Nanobody mutations against Coenzyme PQQ synthesis D

The target is Coenzyme PQQ synthesis D from Thermoanaerobacter: MEYQIKKDVFIRHEKDLPGENVFIFGGSTEQMYQASKEVYEVIEGIKKGMTIEEIVTELSKVYTNSSEQEIFSGVQEVIKFLIEAGVVETK

The starting nanobody, numbered sequentially along its chain: QVQLVESVGGLVQPGDSLRLSCAASGPNADFAAYAWFRQVPGKEREFVSHIIRVNITNYADSVEGRFTISRDSAKRTVYLQMNTLAPEDTAAYYCAANYRSRPNPPRVDEIDSWGQGTLVTVSS

Here is the predicted structure of the unmutated complex.
């Protein structure tokens, strides 16, 4: 399954703020969401055309204290939420 | 039966900080999402903040930048860190939880479980 970021969605990663907050705006809910760096990394993978399996593989290299299964479940939950929010769609 | 129990609130001065906690216990206490609501007497409960399992959060405009919601899944506990408190933040604060996460802030009638509420008073 391949995903893409919907047109007119704005995602901003505030590297200069404490906590490296991520802001997501422009989805179908018209809400502004705050999210962790891990969510941003999922979004960046989607922008690069990666599959969920490829995203999980890359995150497993960074988040070595989590099992691959835990990372996979987290990525699935992030994508599910972003689809429901109108931020992400299937191709 | 599942219970949500808020920490004791308090009486504070303008500019102070206060941290609320809410612990979920009992059968079926593994919620997908938590929210905080507040209620000024004579008014309806209003949305304050929302967090889902993967730490995506949303805030009411009036508290954005001052309040922070967080959760500890191992402890089945959600927190509300309230900074720069002002008299208009005086209210009963309610923990709320849902078994299914939703992208919109939950409406009062969509909440699966409520805490009993805790009073926060910011002197004027």

Every structure here is predicted, and every outcome rests on a computed interface score rather than a measurement.

Variant 1. We begin in the binder's CDR2 with R53L and T57D, and the result ranks lower than the start. R53 forms a salt bridge with target E77, whereas leucine can only rest against E77 and V78. D57 keeps the backbone pairing with target Q34 but loses threonine's additional hydrogen bond. Either loss could matter, and we keep the starting design.

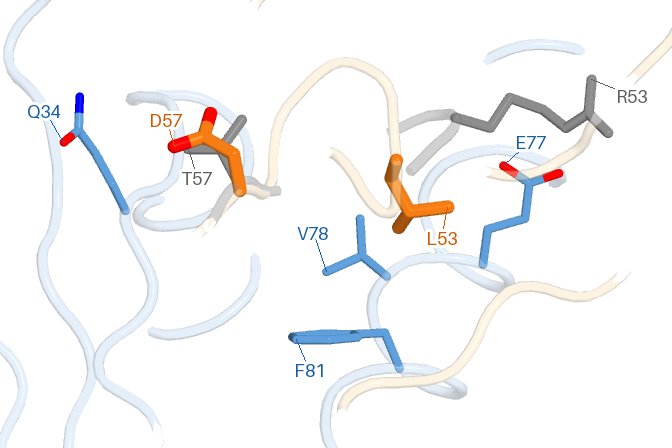
R53L and T57D near target Q34, E77, V78 and F81, with old side chains gray, new ones orange and target residues blue. Here and below, any dashes link polar atoms that lie close in one sampled model; some don't hold up in repeat predictions, and the text doesn't count them.

Variant 2. Next come I52V in CDR2 and R102S in CDR3, which together are superior by the score. Both side chains shrink, yet valine still lies against target F81, and position 102 still only grazes it. Binder P103 gains packing against target Y33, so perhaps the loops settle more closely. We cannot credit either mutation alone, and both carry forward.

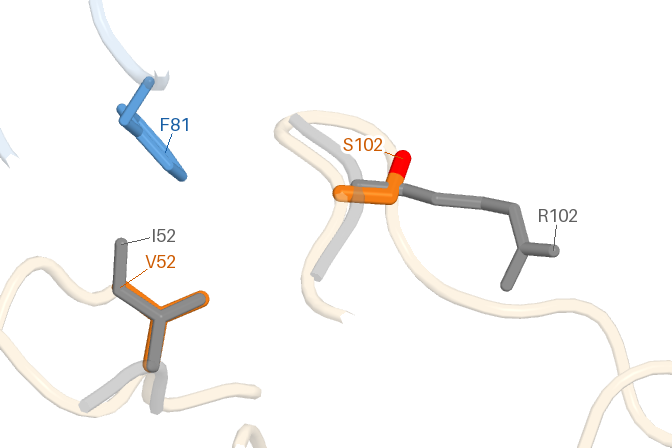
I52V and R102S beside target F81.

Variant 3. With N55I in CDR2, the design ranks far lower than the best so far. N55 only brushes target Q34, A35 and S36, yet with isoleucine the model cannot place the binder reliably. Such light contacts do not explain the drop. Asparagine tolerates turn geometries that isoleucine resists, so it may be shaping the loop.

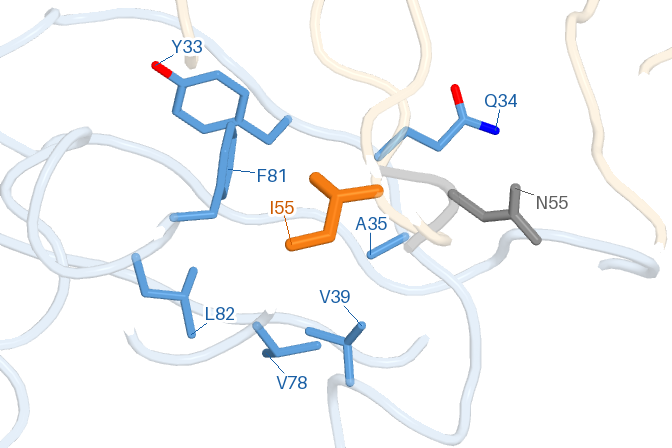
N55I with target Y33, Q34, A35, V39 and F81.

Variant 4. T57S removes one methyl group from CDR2, and the nanobody is predicted to bind more tightly. Serine keeps a hydroxyl and both of threonine's hydrogen-bonding interactions with the backbone of target Q34. Binder framework residue E64 actually loses its bond to Q34, so the contacts offer no clear reason for the gain. This becomes the best design so far.

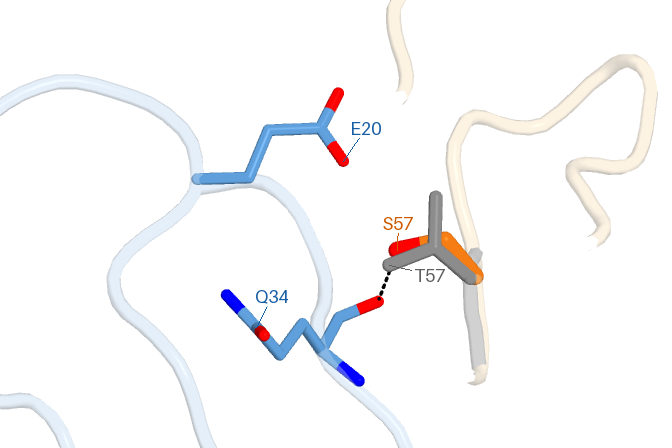
T57S near target E20 and Q34.

Variant 5. We return to binder position 55 with N55F, which is far inferior by the score. Asparagine sits lightly against target E20 and Q34 through S36, and an aromatic ring in its place leaves the binding mode uncertain. Two different hydrophobic replacements now give the same result, suggesting that this spot suits a compact polar residue.

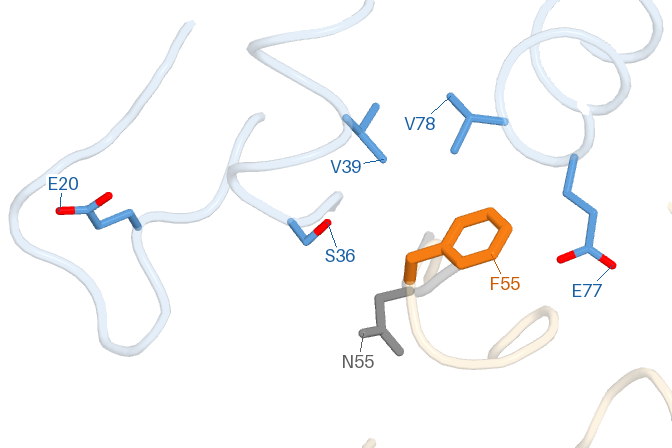
N55F with target E20, S36, V39, E77 and V78.

Variant 6. Pairing I51L with I56D in CDR2 gives much weaker predicted binding, with no dependable docking. Binder I51 hardly reaches target E20, but I56 nestles among target Y33, V39 and F81. Burying a carboxylate in that hydrophobic patch should be costly, making I56D the likelier cause, although it is not tested alone.

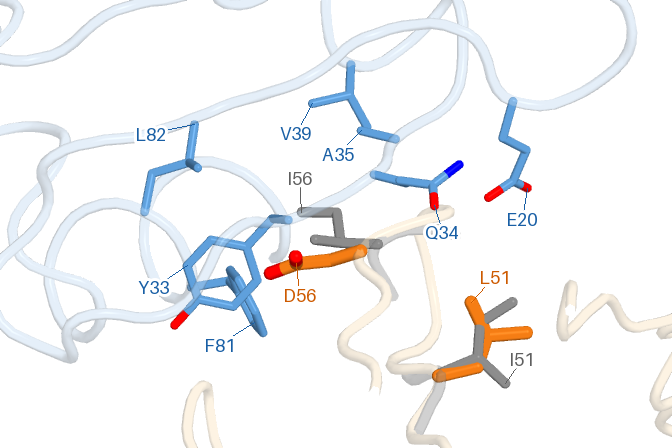
I56D and I51L laid onto the earlier design's pose, with target E20, Y33, V39 and F81.

Variant 7. Now take N58D in CDR2 with P103G in CDR3. This variant ranks lower. D58 stays against target Y33 but loses asparagine's hydrogen bond to target Q31. Glycine has the backbone NH that proline lacks, and position 103 adds a hydrogen bond to target E84. However, proline's packing against target T29, F81, E84 and A85 disappears, and the new bond apparently cannot offset the combined losses.

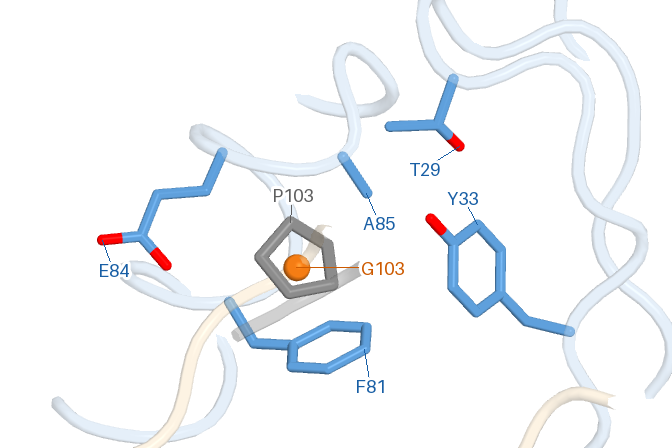
P103G with target T29, Y33, F81, E84 and A85.

Variant 8. Here V52Q in CDR2 joins P103A and N104T in CDR3, and the trio is superior by the score. Q52 maintains the contact with target F81. A103 makes backbone hydrogen bonds to target Y33 and E84, as glycine does, while also packing against F81, E84 and A85. It gives up target T29, but T104 now rests on that residue, which N104 only skimmed. Alanine plausibly combines a free NH with just enough bulk, though the credit cannot be divided. All three carry forward.

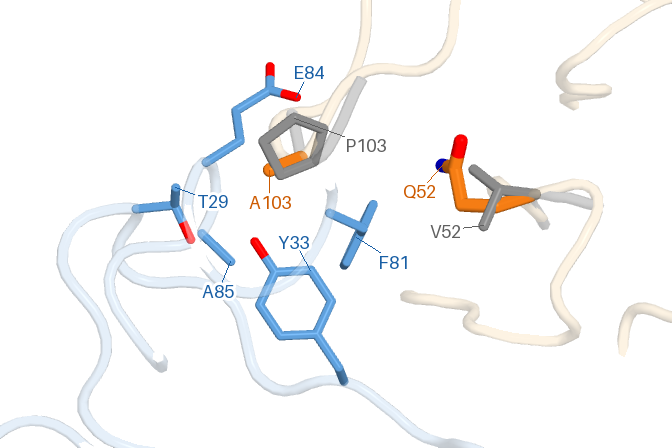
P103A and V52Q with target T29, Y33, F81, E84 and A85.

Variant 9. V54F in CDR2 is predicted to bind more weakly than the best design so far. Valine sits on the target helix at E77 and V78. Phenylalanine extends this to target V39 and G74, and its backbone bonds to target S36. But its binder neighbours pay: Q52 leaves target F81, N55 loses a backbone bond it now has with S36, and I56 leaves target Y33. The ring seems to gain contacts by displacing the loop.

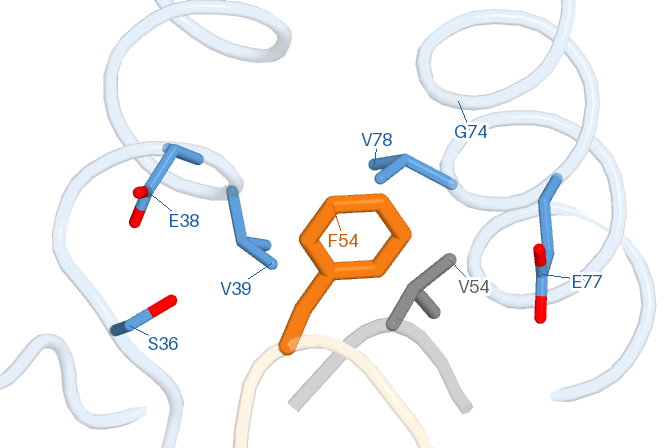
V54F with target S36, V39, G74, E77 and V78.

Variant 10. Two CDR3 mutations, S101K and A103N, rank far lower and leave the model unsure where the binder sits. S101 is only just within reach of target E84, while A103 fits against F81, E84 and A85. A larger polar amide may suit that site poorly, but the added lysine could also be responsible.

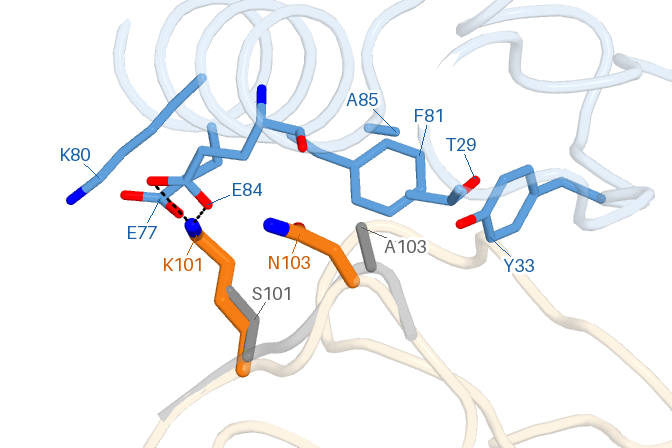
A103N and S101K with target Y33, K80, F81, E84 and A85.

Variant 11. Combining S57G and Y59R at the end of CDR2 is far inferior by the score, and no trustworthy complex emerges. Both original residues engage target Q34, serine through hydrogen bonds and tyrosine through packing. Glycine removes the hydroxyl and loosens the backbone, while arginine replaces a flat ring with a flexible charge. Together they may undermine the grip on this strand.

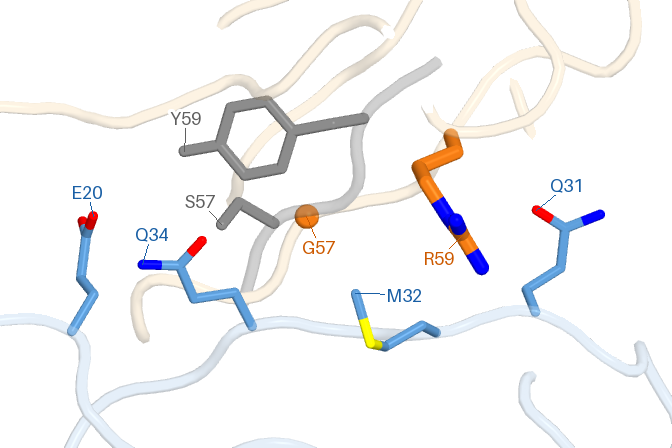
S57G and Y59R with target E20, Q31, M32 and Q34.

Variant 12. With I56L and Y59K, again in CDR2, the nanobody is predicted to bind much more weakly. Leucine keeps target V39 and F81 but trades Y33 for A35. Lysine scarcely meets target Q34, where tyrosine packed, and binder E64 loses its contact with target M32. Both variants lacking Y59 fare badly, which hints that its ring matters, though each has a second mutation.

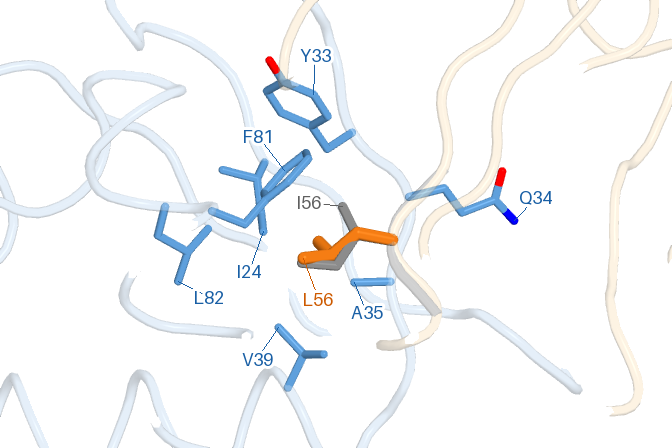
I56L with target Y33, A35, V39 and F81.

Variant 13. This one combines V54A in CDR2 with S102T and A103P in CDR3, and it ranks far lower. A54 still reaches target E77 and V78 with less bulk, and position 102 stays peripheral. Proline regains target T29 but cannot donate the backbone bond to target E84, and binder N55 loses its bond to target S36. Earlier leading designs had proline here, so it may be only part of the cause.

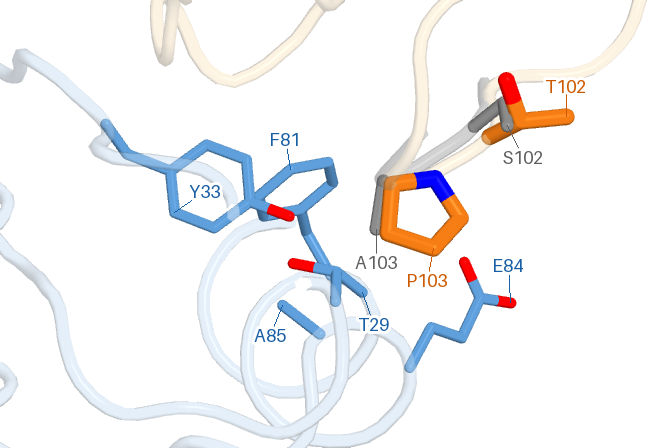
A103P and S102T with target T29, Y33, F81, E84 and A85.

Variant 14. The single CDR2 mutation S57P is far inferior by the score, with no reliable placement on the target. Serine pairs backbone to backbone with target Q34 and makes a further hydrogen bond there. Proline has neither an NH nor a hydroxyl to offer, so it probably breaks this strand-like pairing.

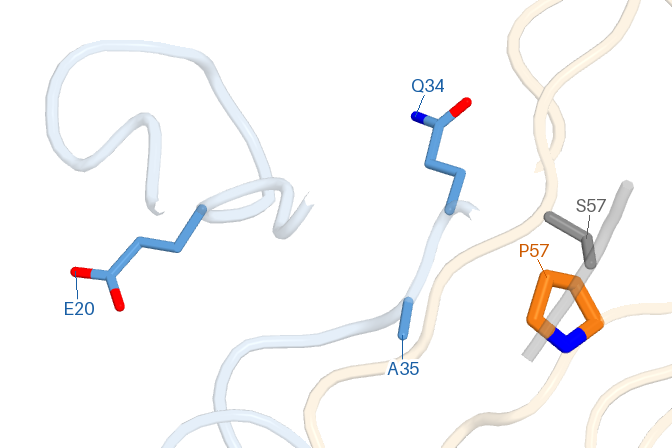
S57P with target E20, Q34 and A35.

Variant 15. Introducing R53L and N58L in CDR2 with A103V in CDR3 weakens predicted binding. L53 loses the salt bridge to target E77 and finds no lasting contact. L58 packs against target Q31 and Y33 but gives up the hydrogen bond to Q31. V103 reaches target T29 yet loses the bond to E84, and binder S57 loses its additional bond to target Q34. Exchanging these polar interactions for hydrophobic contact appears to be a poor trade.

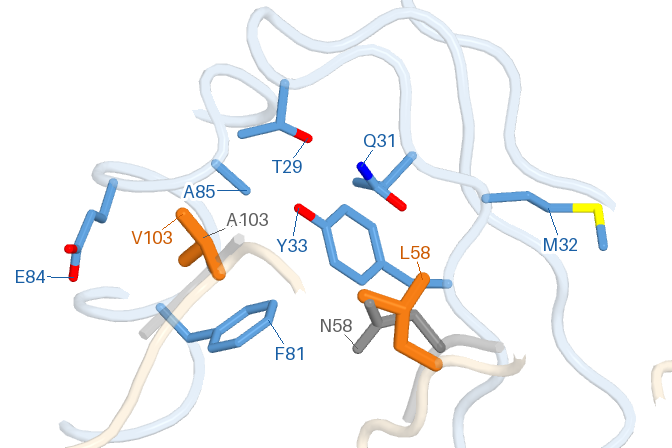
A103V and N58L with target T29, Q31, Y33, F81, E84 and A85.

Variant 16. V54S in CDR2 plus S101H in CDR3 ranks much lower. Histidine adds packing against target K80 and F81 and a hydrogen bond to E84. Serine, however, retains only target V78, while binder R53 loses its salt bridge and binder N55 its bond to target S36. That bond vanishes in every variant replacing V54, suggesting that valine helps position the loop.

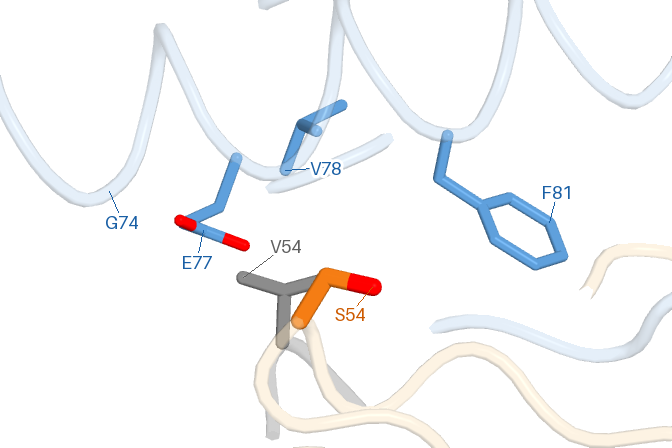
V54S with target G74, E77, V78 and F81.

Variant 17. S102I and A103R in CDR3 give far weaker predicted binding. Position 102 remains marginal, but R103 holds no stable contact, forfeiting alanine's packing and its bonds to target Y33 and E84. Binder T104 shifts from target T29 to Q31 and Y33, while binder N58 and P105 lose their interactions with Q31. Arginine is probably too large here, although isoleucine may contribute.

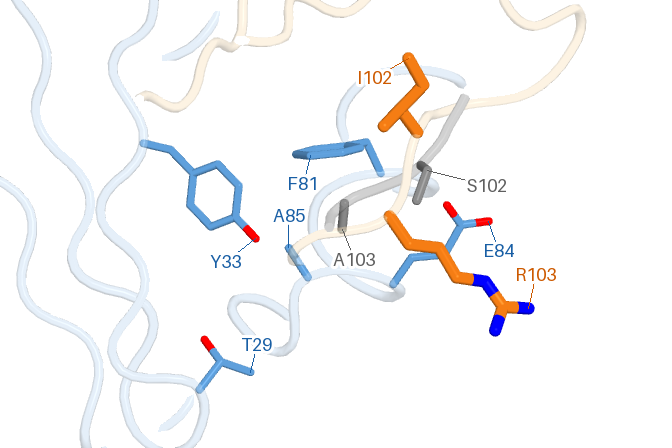
A103R and S102I with target T29, Y33, F81, E84 and A85.

The best design overall is variant 8, carrying I52Q, T57S, R102S, P103A and N104T relative to the start. It ranks far higher than the starting nanobody, and its interface is confidently predicted.

Its sequence is: QVQLVESVGGLVQPGDSLRLSCAASGPNADFAAYAWFRQVPGKEREFVSHIQRVNISNYADSVEGRFTISRDSAKRTVYLQMNTLAPEDTAAYYCAANYRSSATPPRVDEIDSWGQGTLVTVSS

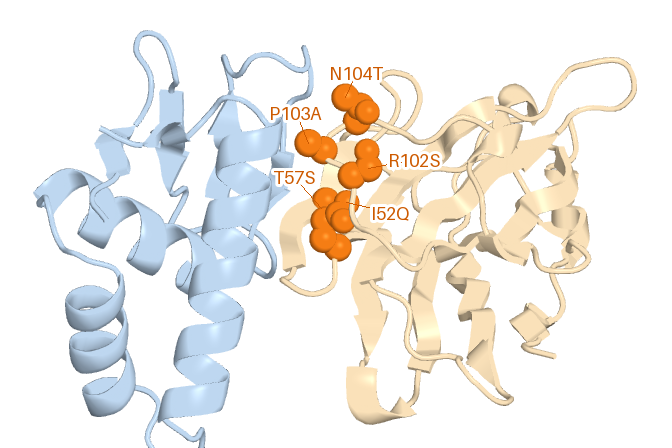
The whole final complex, with the target pale blue, the binder pale orange and side chains that differ from the start as orange spheres.

So what does this target want? The predictions favor a CDR2 that follows the target strand, with serine at binder position 57 bonded to Q34 and asparagine at 55 bonded through its backbone to S36. They favor isoleucine at 56 in the patch formed by target Y33, V39 and F81, and a medium-sized valine at 54 on target E77 and V78. Around these, binder R53 supplies a positive charge for target E77, N58 an amide for target Q31, and Y59 a ring for target Q34, while Q52 rests on target F81. In CDR3 they favor a small residue with a free backbone NH at 103, alanine, meeting target Y33, F81, E84 and A85, followed by T104 on target T29 and P105 on target Q31.

The clearest things to avoid, each tested alone, are large hydrophobic residues at binder position 55, proline at 57 and phenylalanine at 54. Combined mutations also argue, less firmly, against a charge at 56, bulk at 103, and giving up R53 or Y59. In these predictions, extra contacts tend not to help when they cost the existing hydrogen bonds.